The target was acetyl-CoA synthetase from Nanoarchaeota.

Target sequence: MLKEGFELLQKYGIPIPEYWVNEIPKDPKFPLVIKADVLHKTDEKAIIKNINNFNELLESYNYLSRRFQDRDIIVQRQISGNYIEVIIGIREDPTFEKVFLIGLGGIYTELLRDYVILVPPFEMKEMEASLRRLKLSKVLFGYRGMKINLELLYDISKKLITLYENERLREIEINPLMINESNAFAVDVRLSTK

Starting minibinder sequence: SKLEKFVKKFAKYALENDPDKMIELIEKMFGKEIDKEGKELLKINLEKMLPRFFKKLAKKFKEKNFEKVIEEEAKIMFEMALKFTKKLFI

Predicted starting complex, target first:
């Protein structure tokens, strides 16, 4: 699932962290995150963050490989710095063929439920106006000196819509997409097929 | 019932292809005015929904009780429009 999702995101030019599947990179840049590809990674303790050196990498990789023997092990660069976490997704809708979801992401997604639904196709102006209606829209647009790159977010959203349509998916969701004024990274992805 | 009356009026305005009247009806239901920018967003979304509404009616015109089909499809569209509207009030 995560392996397939990252491969699709990469194919469509959606930025992802540098990552490795079922291998220990020889000379990676730290810090790293290691994940076993299971549905509820946090609840199953299938994620180890803040891996700062090769010994920690080796120990963490061996630990997850033994514990999750029949699962892919994903090693990826840990995204560090000042980033805003957003959720973007698109899913099949019986009424409108597809609906696009966008809002505040990360671990607070279910608690806050601070997102909007858009019907593709949409213009950047429409997306911005909808985002400014979020309860916590200030987080996206200058709170404590942090803001998203709206053009980058819109470009990634268009690419995700194209991916969804071309691959004939039922659903694809990036949570979180980590974004600031300069960069974005899709650090997790889930999908289902028709 | 009051909901049924709103859905029937919404269906009427949808068949007339009149998103402005559809918005006015939604404002009446909530007892609240939507600001200018919010109305523009809702209108954009209604204008995306209306072709899909007519397309579904065209596919179903052979069904018995087509008047009921119209009301059912209008109710679905109305419920989606309410979801957009709830996001337009902070």

Every structure and binding outcome described here came from computational prediction, and none was measured.

We begin with I44->L, on helix 3 of the binder, where isoleucine only grazed the target's E126. Swapped into the starting design, the substitution was predicted to impair binding. The model could no longer place the binder reliably, which so faint a contact does little to explain. The starting design remained the incumbent, our best so far.

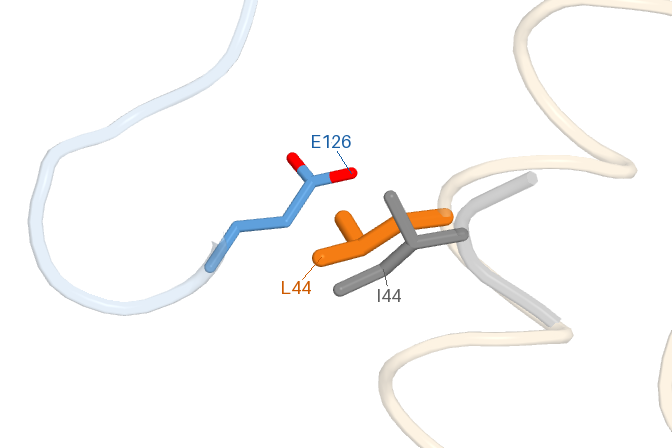
I44->L is shown beside the target's E126, with the old side chain in gray, the new one in orange and the target in blue. In every panel, a dashed line is a polar contact in that particular model; the discussion ignores those that don't recur across predictions.

Next came K87->N, in the loop after helix 4. The lysine had hydrogen-bonded to the backbone of the target's Y115 and rested against V116. By the model's account, K87->N probably improved binding. The asparagine made hydrogen bonds with the target's R133, involving the backbone of each residue, and the binder's F84 gained contact with the target's F96. A short, neutral amide may have suited the surroundings of an arginine better than another positive charge. This variant became the incumbent.

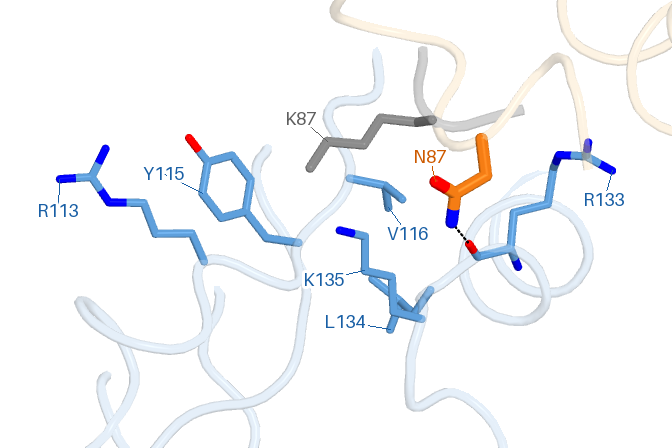
K87->N is shown with target residues including Y115, V116 and R133.

In R52->H + K86->R, the arginine on helix 3 had lain against the target's F96. The lysine on helix 4 had formed a salt bridge with the target's D114, touched V116 and hydrogen-bonded with R113 and R133. The pair was computed to be roughly binding-neutral. H52 touched the target's F96 and E97. R86 kept V116 and R133 and bonded to the backbone of Y115, but gave up the salt bridge and approached the target's positive K135. Gains and losses may have cancelled, and the incumbent stayed.

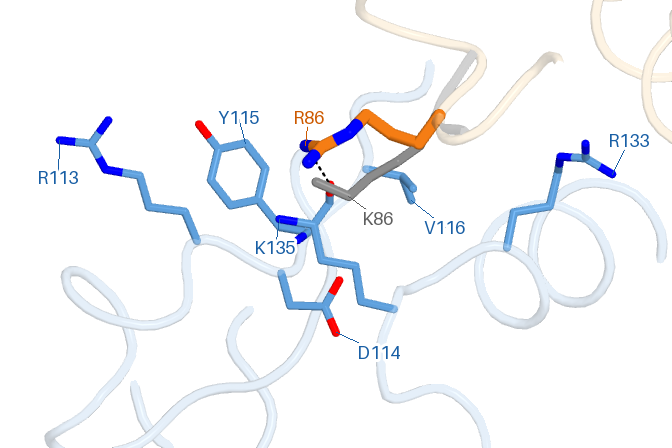
K86->R is shown with the target's R113, D114, Y115, V116, R133 and K135.

Now consider K48->F, on helix 3. This lysine had hydrogen-bonded to the target backbone at V119 and P121, leaned on V119 and formed a salt bridge with E126. Taken alone, the variant was predicted to bind far less tightly than the incumbent, and it was dropped. No dependable complex emerged. The likely reason was that a lysine's ammonium group can serve backbone carbonyls and a carboxylate at once, while a phenyl ring can do neither job.

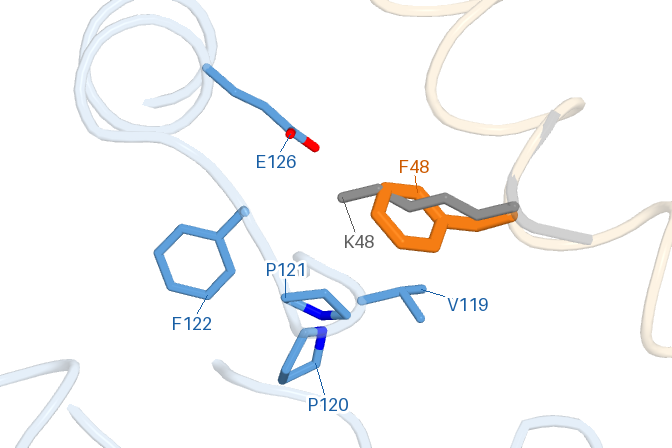
K48->F is laid onto the earlier design's pose, near the target's V119, P121 and E126.

K48->N + M80->W changed that same lysine together with a helix 4 methionine that had touched the target's F96. Introduced into the incumbent, the pair severely impaired modelled binding and was set aside. The binder's position became uncertain. Asparagine can donate hydrogen bonds, but it is uncharged and was probably too short to stand in for lysine. The bulky tryptophan may also have contributed.

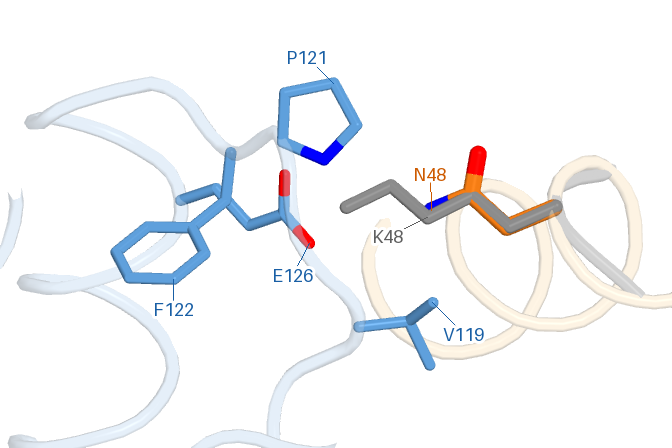
K48->N is overlaid on the earlier design's pose, with the target's V119, P121, F122 and E126.

With L41->I + M80->K, the old contacts were the target's A129, for the leucine on helix 3, and F96, for the methionine. In the prediction, this probably made little difference to binding, so the incumbent held. I41 touched the target's A129 and R133, while K80 left F96 to lie against T95 and form a salt bridge with D93. The new charge pairing may have made up for the lost nonpolar contact.

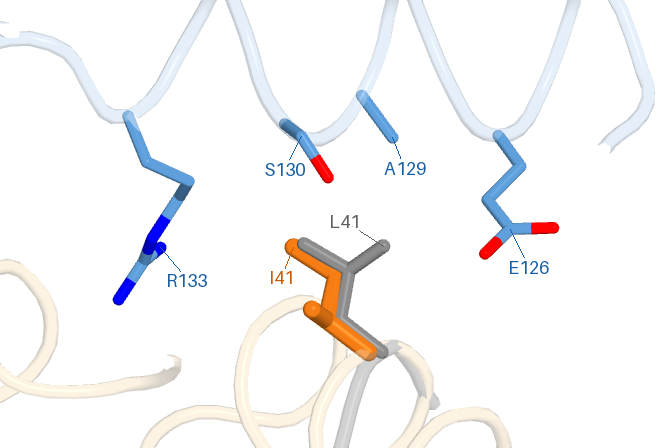
L41->I is shown with the target's E126, A129, S130 and R133.

D35->S + K83->A replaced a loop aspartate, salt-bridged to the target's R133, and a helix 4 lysine that lay against the target's I117. The pair was a large predicted loss for binding and was not kept. The model found no convincing arrangement of the two proteins. Serine lacks the charge and alanine the reach of the residues they replaced, so either could have been responsible.

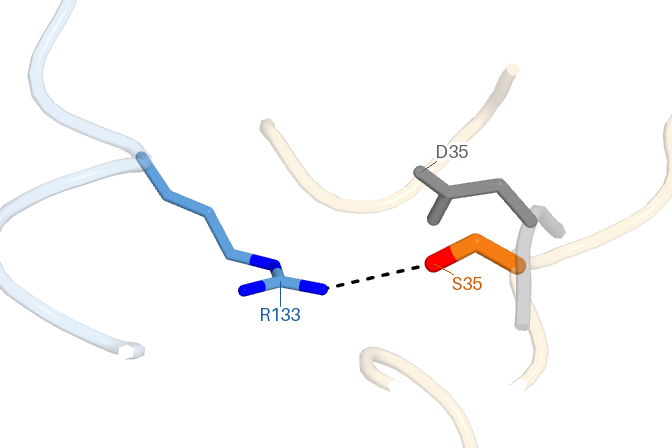
D35->S is shown with the target's R133.

Both substitutions in M77->F + F84->I sat on helix 4. The methionine had made no consistent contact, whereas the phenylalanine had touched the target's F96, V99, I117 and V119. This variant was predicted to bind far more tightly than the incumbent, and it took over. F77 now met the target's F96, and I84 kept only I117. On helix 3, the binder's N45 gained hydrogen bonds to the target's E126 and V119 backbone, and the binder's M49 reached V119. Perhaps relocating the aromatic bulk let both helices settle more closely, although we cannot divide the credit between the substitutions.

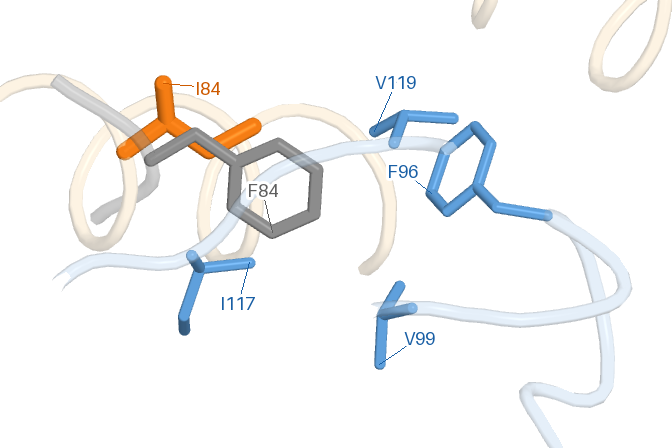
F84->I is shown with the target's F96, V99, I117 and V119.

M80->L brings us back to a methionine that by now touched both F96 and V99 of the target. Placed in the incumbent, the substitution boosted predicted binding and was carried forward. Leucine kept both partners. Elsewhere, the backbone of the binder's N87 gained a hydrogen bond to the target's R133, while the binder's R52 lost its contact and salt bridge with the target's E97. Leucine, being less flexible, may have filled the same hydrophobic space at a smaller cost in freedom of motion.

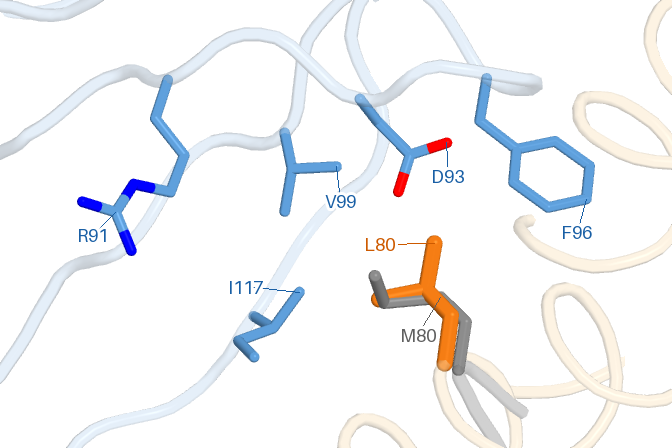
M80->L is shown with target residues including F96 and V99.

In F77->L + L88->I, the phenylalanine had rested on the target's F96, and the loop leucine had held the target's R133 through close contact and a backbone hydrogen bond. According to the model, the pair probably impaired binding badly, and it was discarded. L77 had no lasting contact, and I88 merely brushed R133. A few contacts appeared elsewhere, but the binder's E37 lost its salt bridge to R133 and its N45 lost its hydrogen bonds. Staying hydrophobic was apparently not enough, with size or shape mattering at one or both sites.

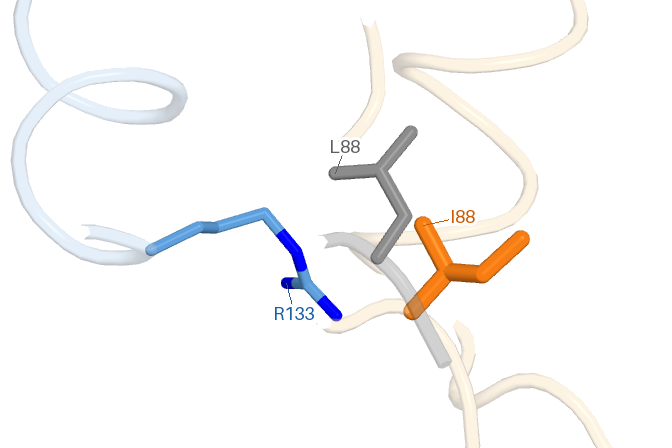
L88->I is shown with the target's R133.

N45->I + K86->F altered the helix 3 asparagine that bonded to the target's E126 and V119 backbone, and the lysine that bonded to the target's R113 backbone and touched Y115. It was a heavy loss for computed binding, leaving the incumbent in place. The binder could not be positioned with any certainty. Neither new side chain can donate those hydrogen bonds, so polar groups on the target may have been left without partners.

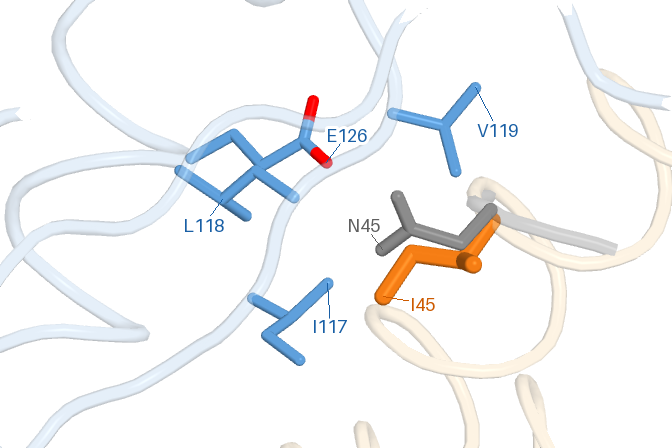
N45->I is laid onto the earlier design's pose, with the target's I117, L118, V119 and E126.

F77->Y added a hydroxyl to the ring that lay against the target's F96. On its own, this variant was expected to bind less tightly than the incumbent, and it was not adopted. Tyrosine still touched F96, so the contacts did not explain the decline. One possibility was a cost for bringing a polar group into nonpolar surroundings.

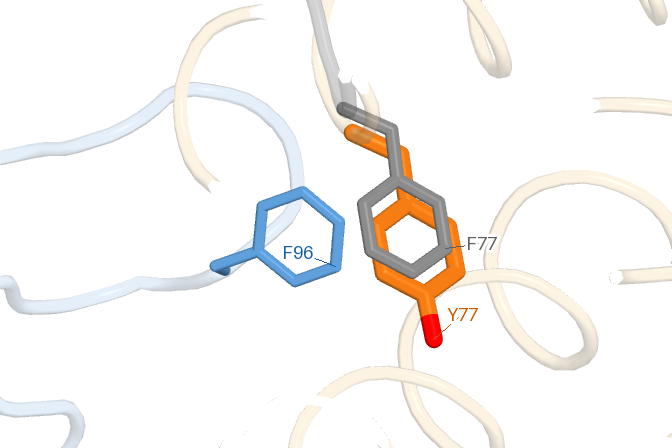
F77->Y is shown with the target's F96.

K56->L changed a helix 3 lysine that hydrogen-bonded to the backbone of the target's P94 and leaned on T95. Swapped into the incumbent, it sharply impaired predicted binding and was rejected. Leucine preserved the T95 contact but lost the hydrogen bond. Because this was a single substitution, we can reasonably infer that the lysine's charged tip supplied much of its value.

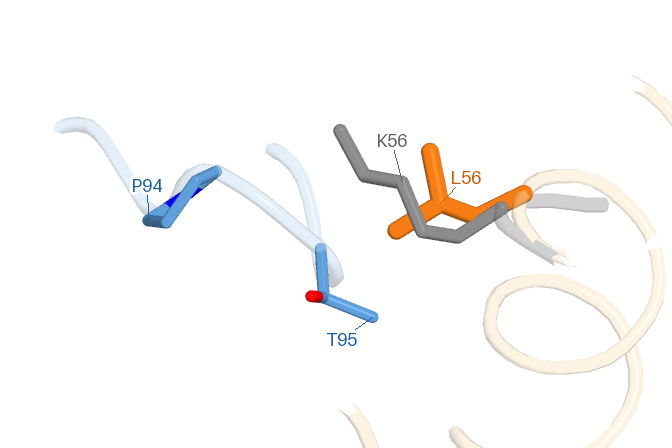
K56->L is shown with the target's P94 and T95.

I44->L + I76->R replaced two lightly engaged isoleucines. I44 had skimmed the target's E126, and I76, on helix 4, had skimmed D93, T95 and F96. The calculation indicated that the pair probably improved binding, and it became the incumbent. L44 now sat against the target's E126, and R76 against P94. The binder's R52 recovered its contact and salt bridge with the target's E97, while N45 lost its bond to the target's E126. Recall that I44->L alone had been unfavorable. That points toward the arginine, but the surrounding design had also changed, so the attribution remained uncertain.

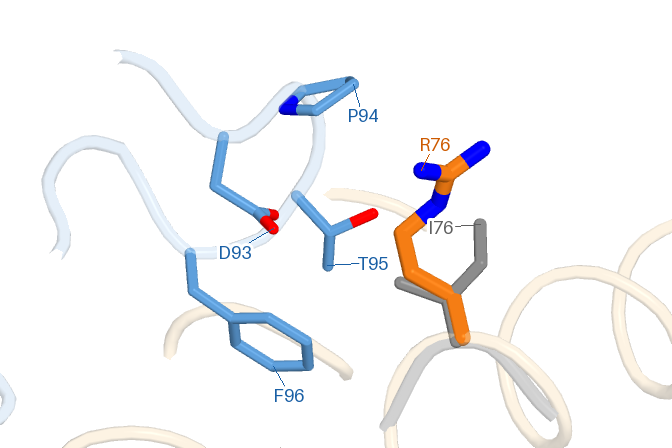
I76->R is shown with the target's D93, P94, T95 and F96.

G38->I + F53->Q lay on helix 3, where the glycine had only marginal contact with the target's R133, and the phenylalanine with T95 and F96. The pair was a major loss for modelled binding and went no further. No trustworthy binding geometry was found, and such light contacts offered little explanation. Isoleucine may have crowded a space that suited glycine, or losing the ring may have weakened the binder's own core.

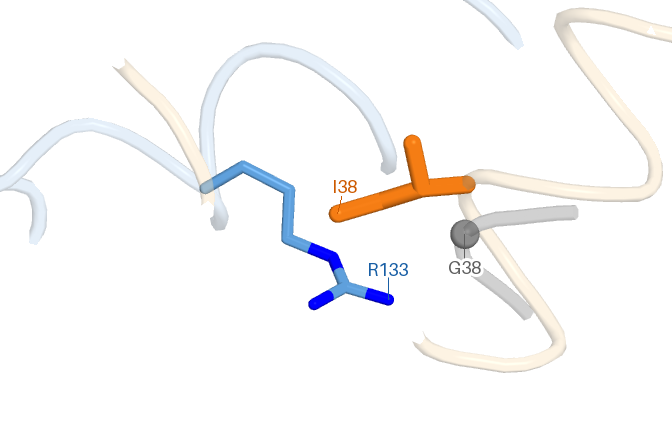
G38->I is overlaid on the earlier design's pose, beside the target's R133.

L44->S + L80->N exchanged the leucine lying against the target's E126 and the leucine touching its F96 and V99. This variant was predicted to bind much less tightly than the incumbent, which was retained. The model did not settle on a complex. Two smaller, polar side chains plausibly removed useful nonpolar surface, and both also favor helices less than leucine does, though their effects could not be separated.

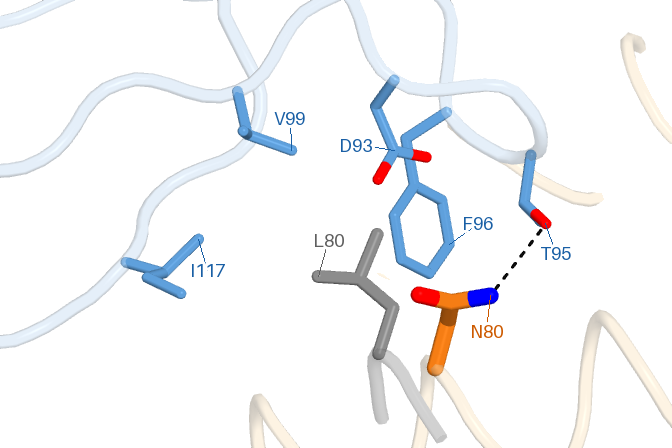
L80->N is shown with target residues including F96 and V99.

D35->G + K83->P revisited the aspartate paired with the target's R133 and the lysine that touched the target's I117, close to the like-charged R91. Put into the incumbent, the pair greatly impaired predicted binding and was not kept. The binder had no well-defined placement. Glycine could not supply the salt bridge, and proline may have distorted helix 4. Both variants at these positions changed them together, so we cannot say which mattered more.

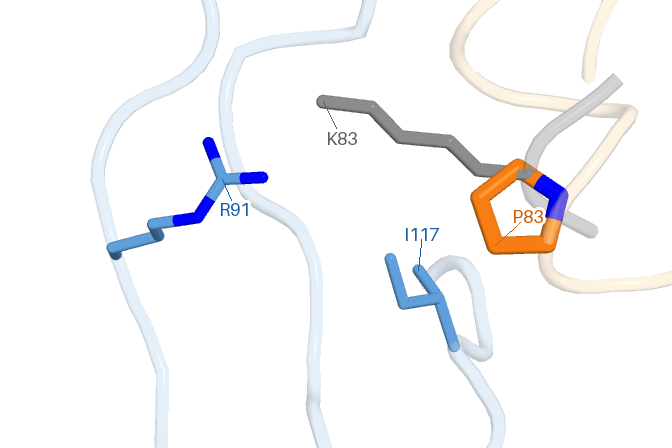
K83->P is shown with the target's R91 and I117.

The best design overall therefore carried I44->L + I76->R + M77->F + M80->L + F84->I + K87->N. It was predicted to bind far better than the starting design, and its interface was modelled with confidence.

Final sequence: SKLEKFVKKFAKYALENDPDKMIELIEKMFGKEIDKEGKELLKLNLEKMLPRFFKKLAKKFKEKNFEKVIEEEAKRFFELALKITKNLFI

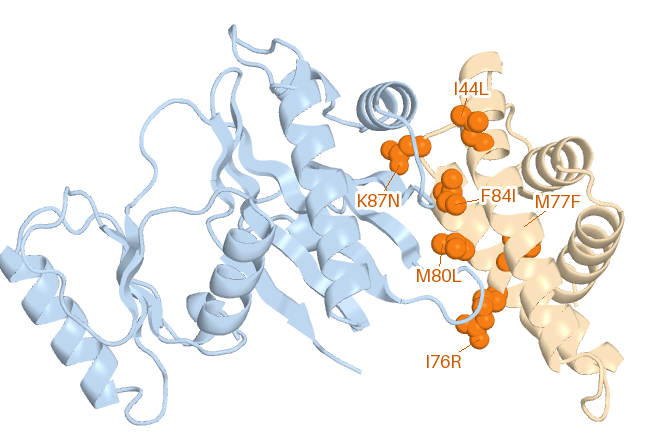
The whole final complex is shown with the target in pale blue, the binder in pale orange and the side chains that differ from the start as orange spheres.

So what did this target want from a binder? The predictions favored a fitted hydrophobic surface over the target's F96, V99, I117 and V119, supplied by the binder's F77, L80, I84 and M49. Phenylalanine did better than tyrosine at 77, and leucine better than methionine at 80.

Around that patch, they favored polar side chains that reached the target's backbone. The clearest cases were the binder's K48, bonding to V119 and P121 while pairing with E126, and its K56, bonding to P94. Asparagine was preferred to lysine at binder position 87, where it joined D35, E37 and L88 around the target's R133. Support for the binder's D35, N45, R76 and I84 was less direct, since it came from paired substitutions.

The predictions argued against hydrophobic replacements for K48 or K56 and against a hydroxyl on the ring at 77. More tentatively, they discouraged small polar residues at 44 and 80, added bulk at 38, proline within helix 4, and removal of the negative charge at 35.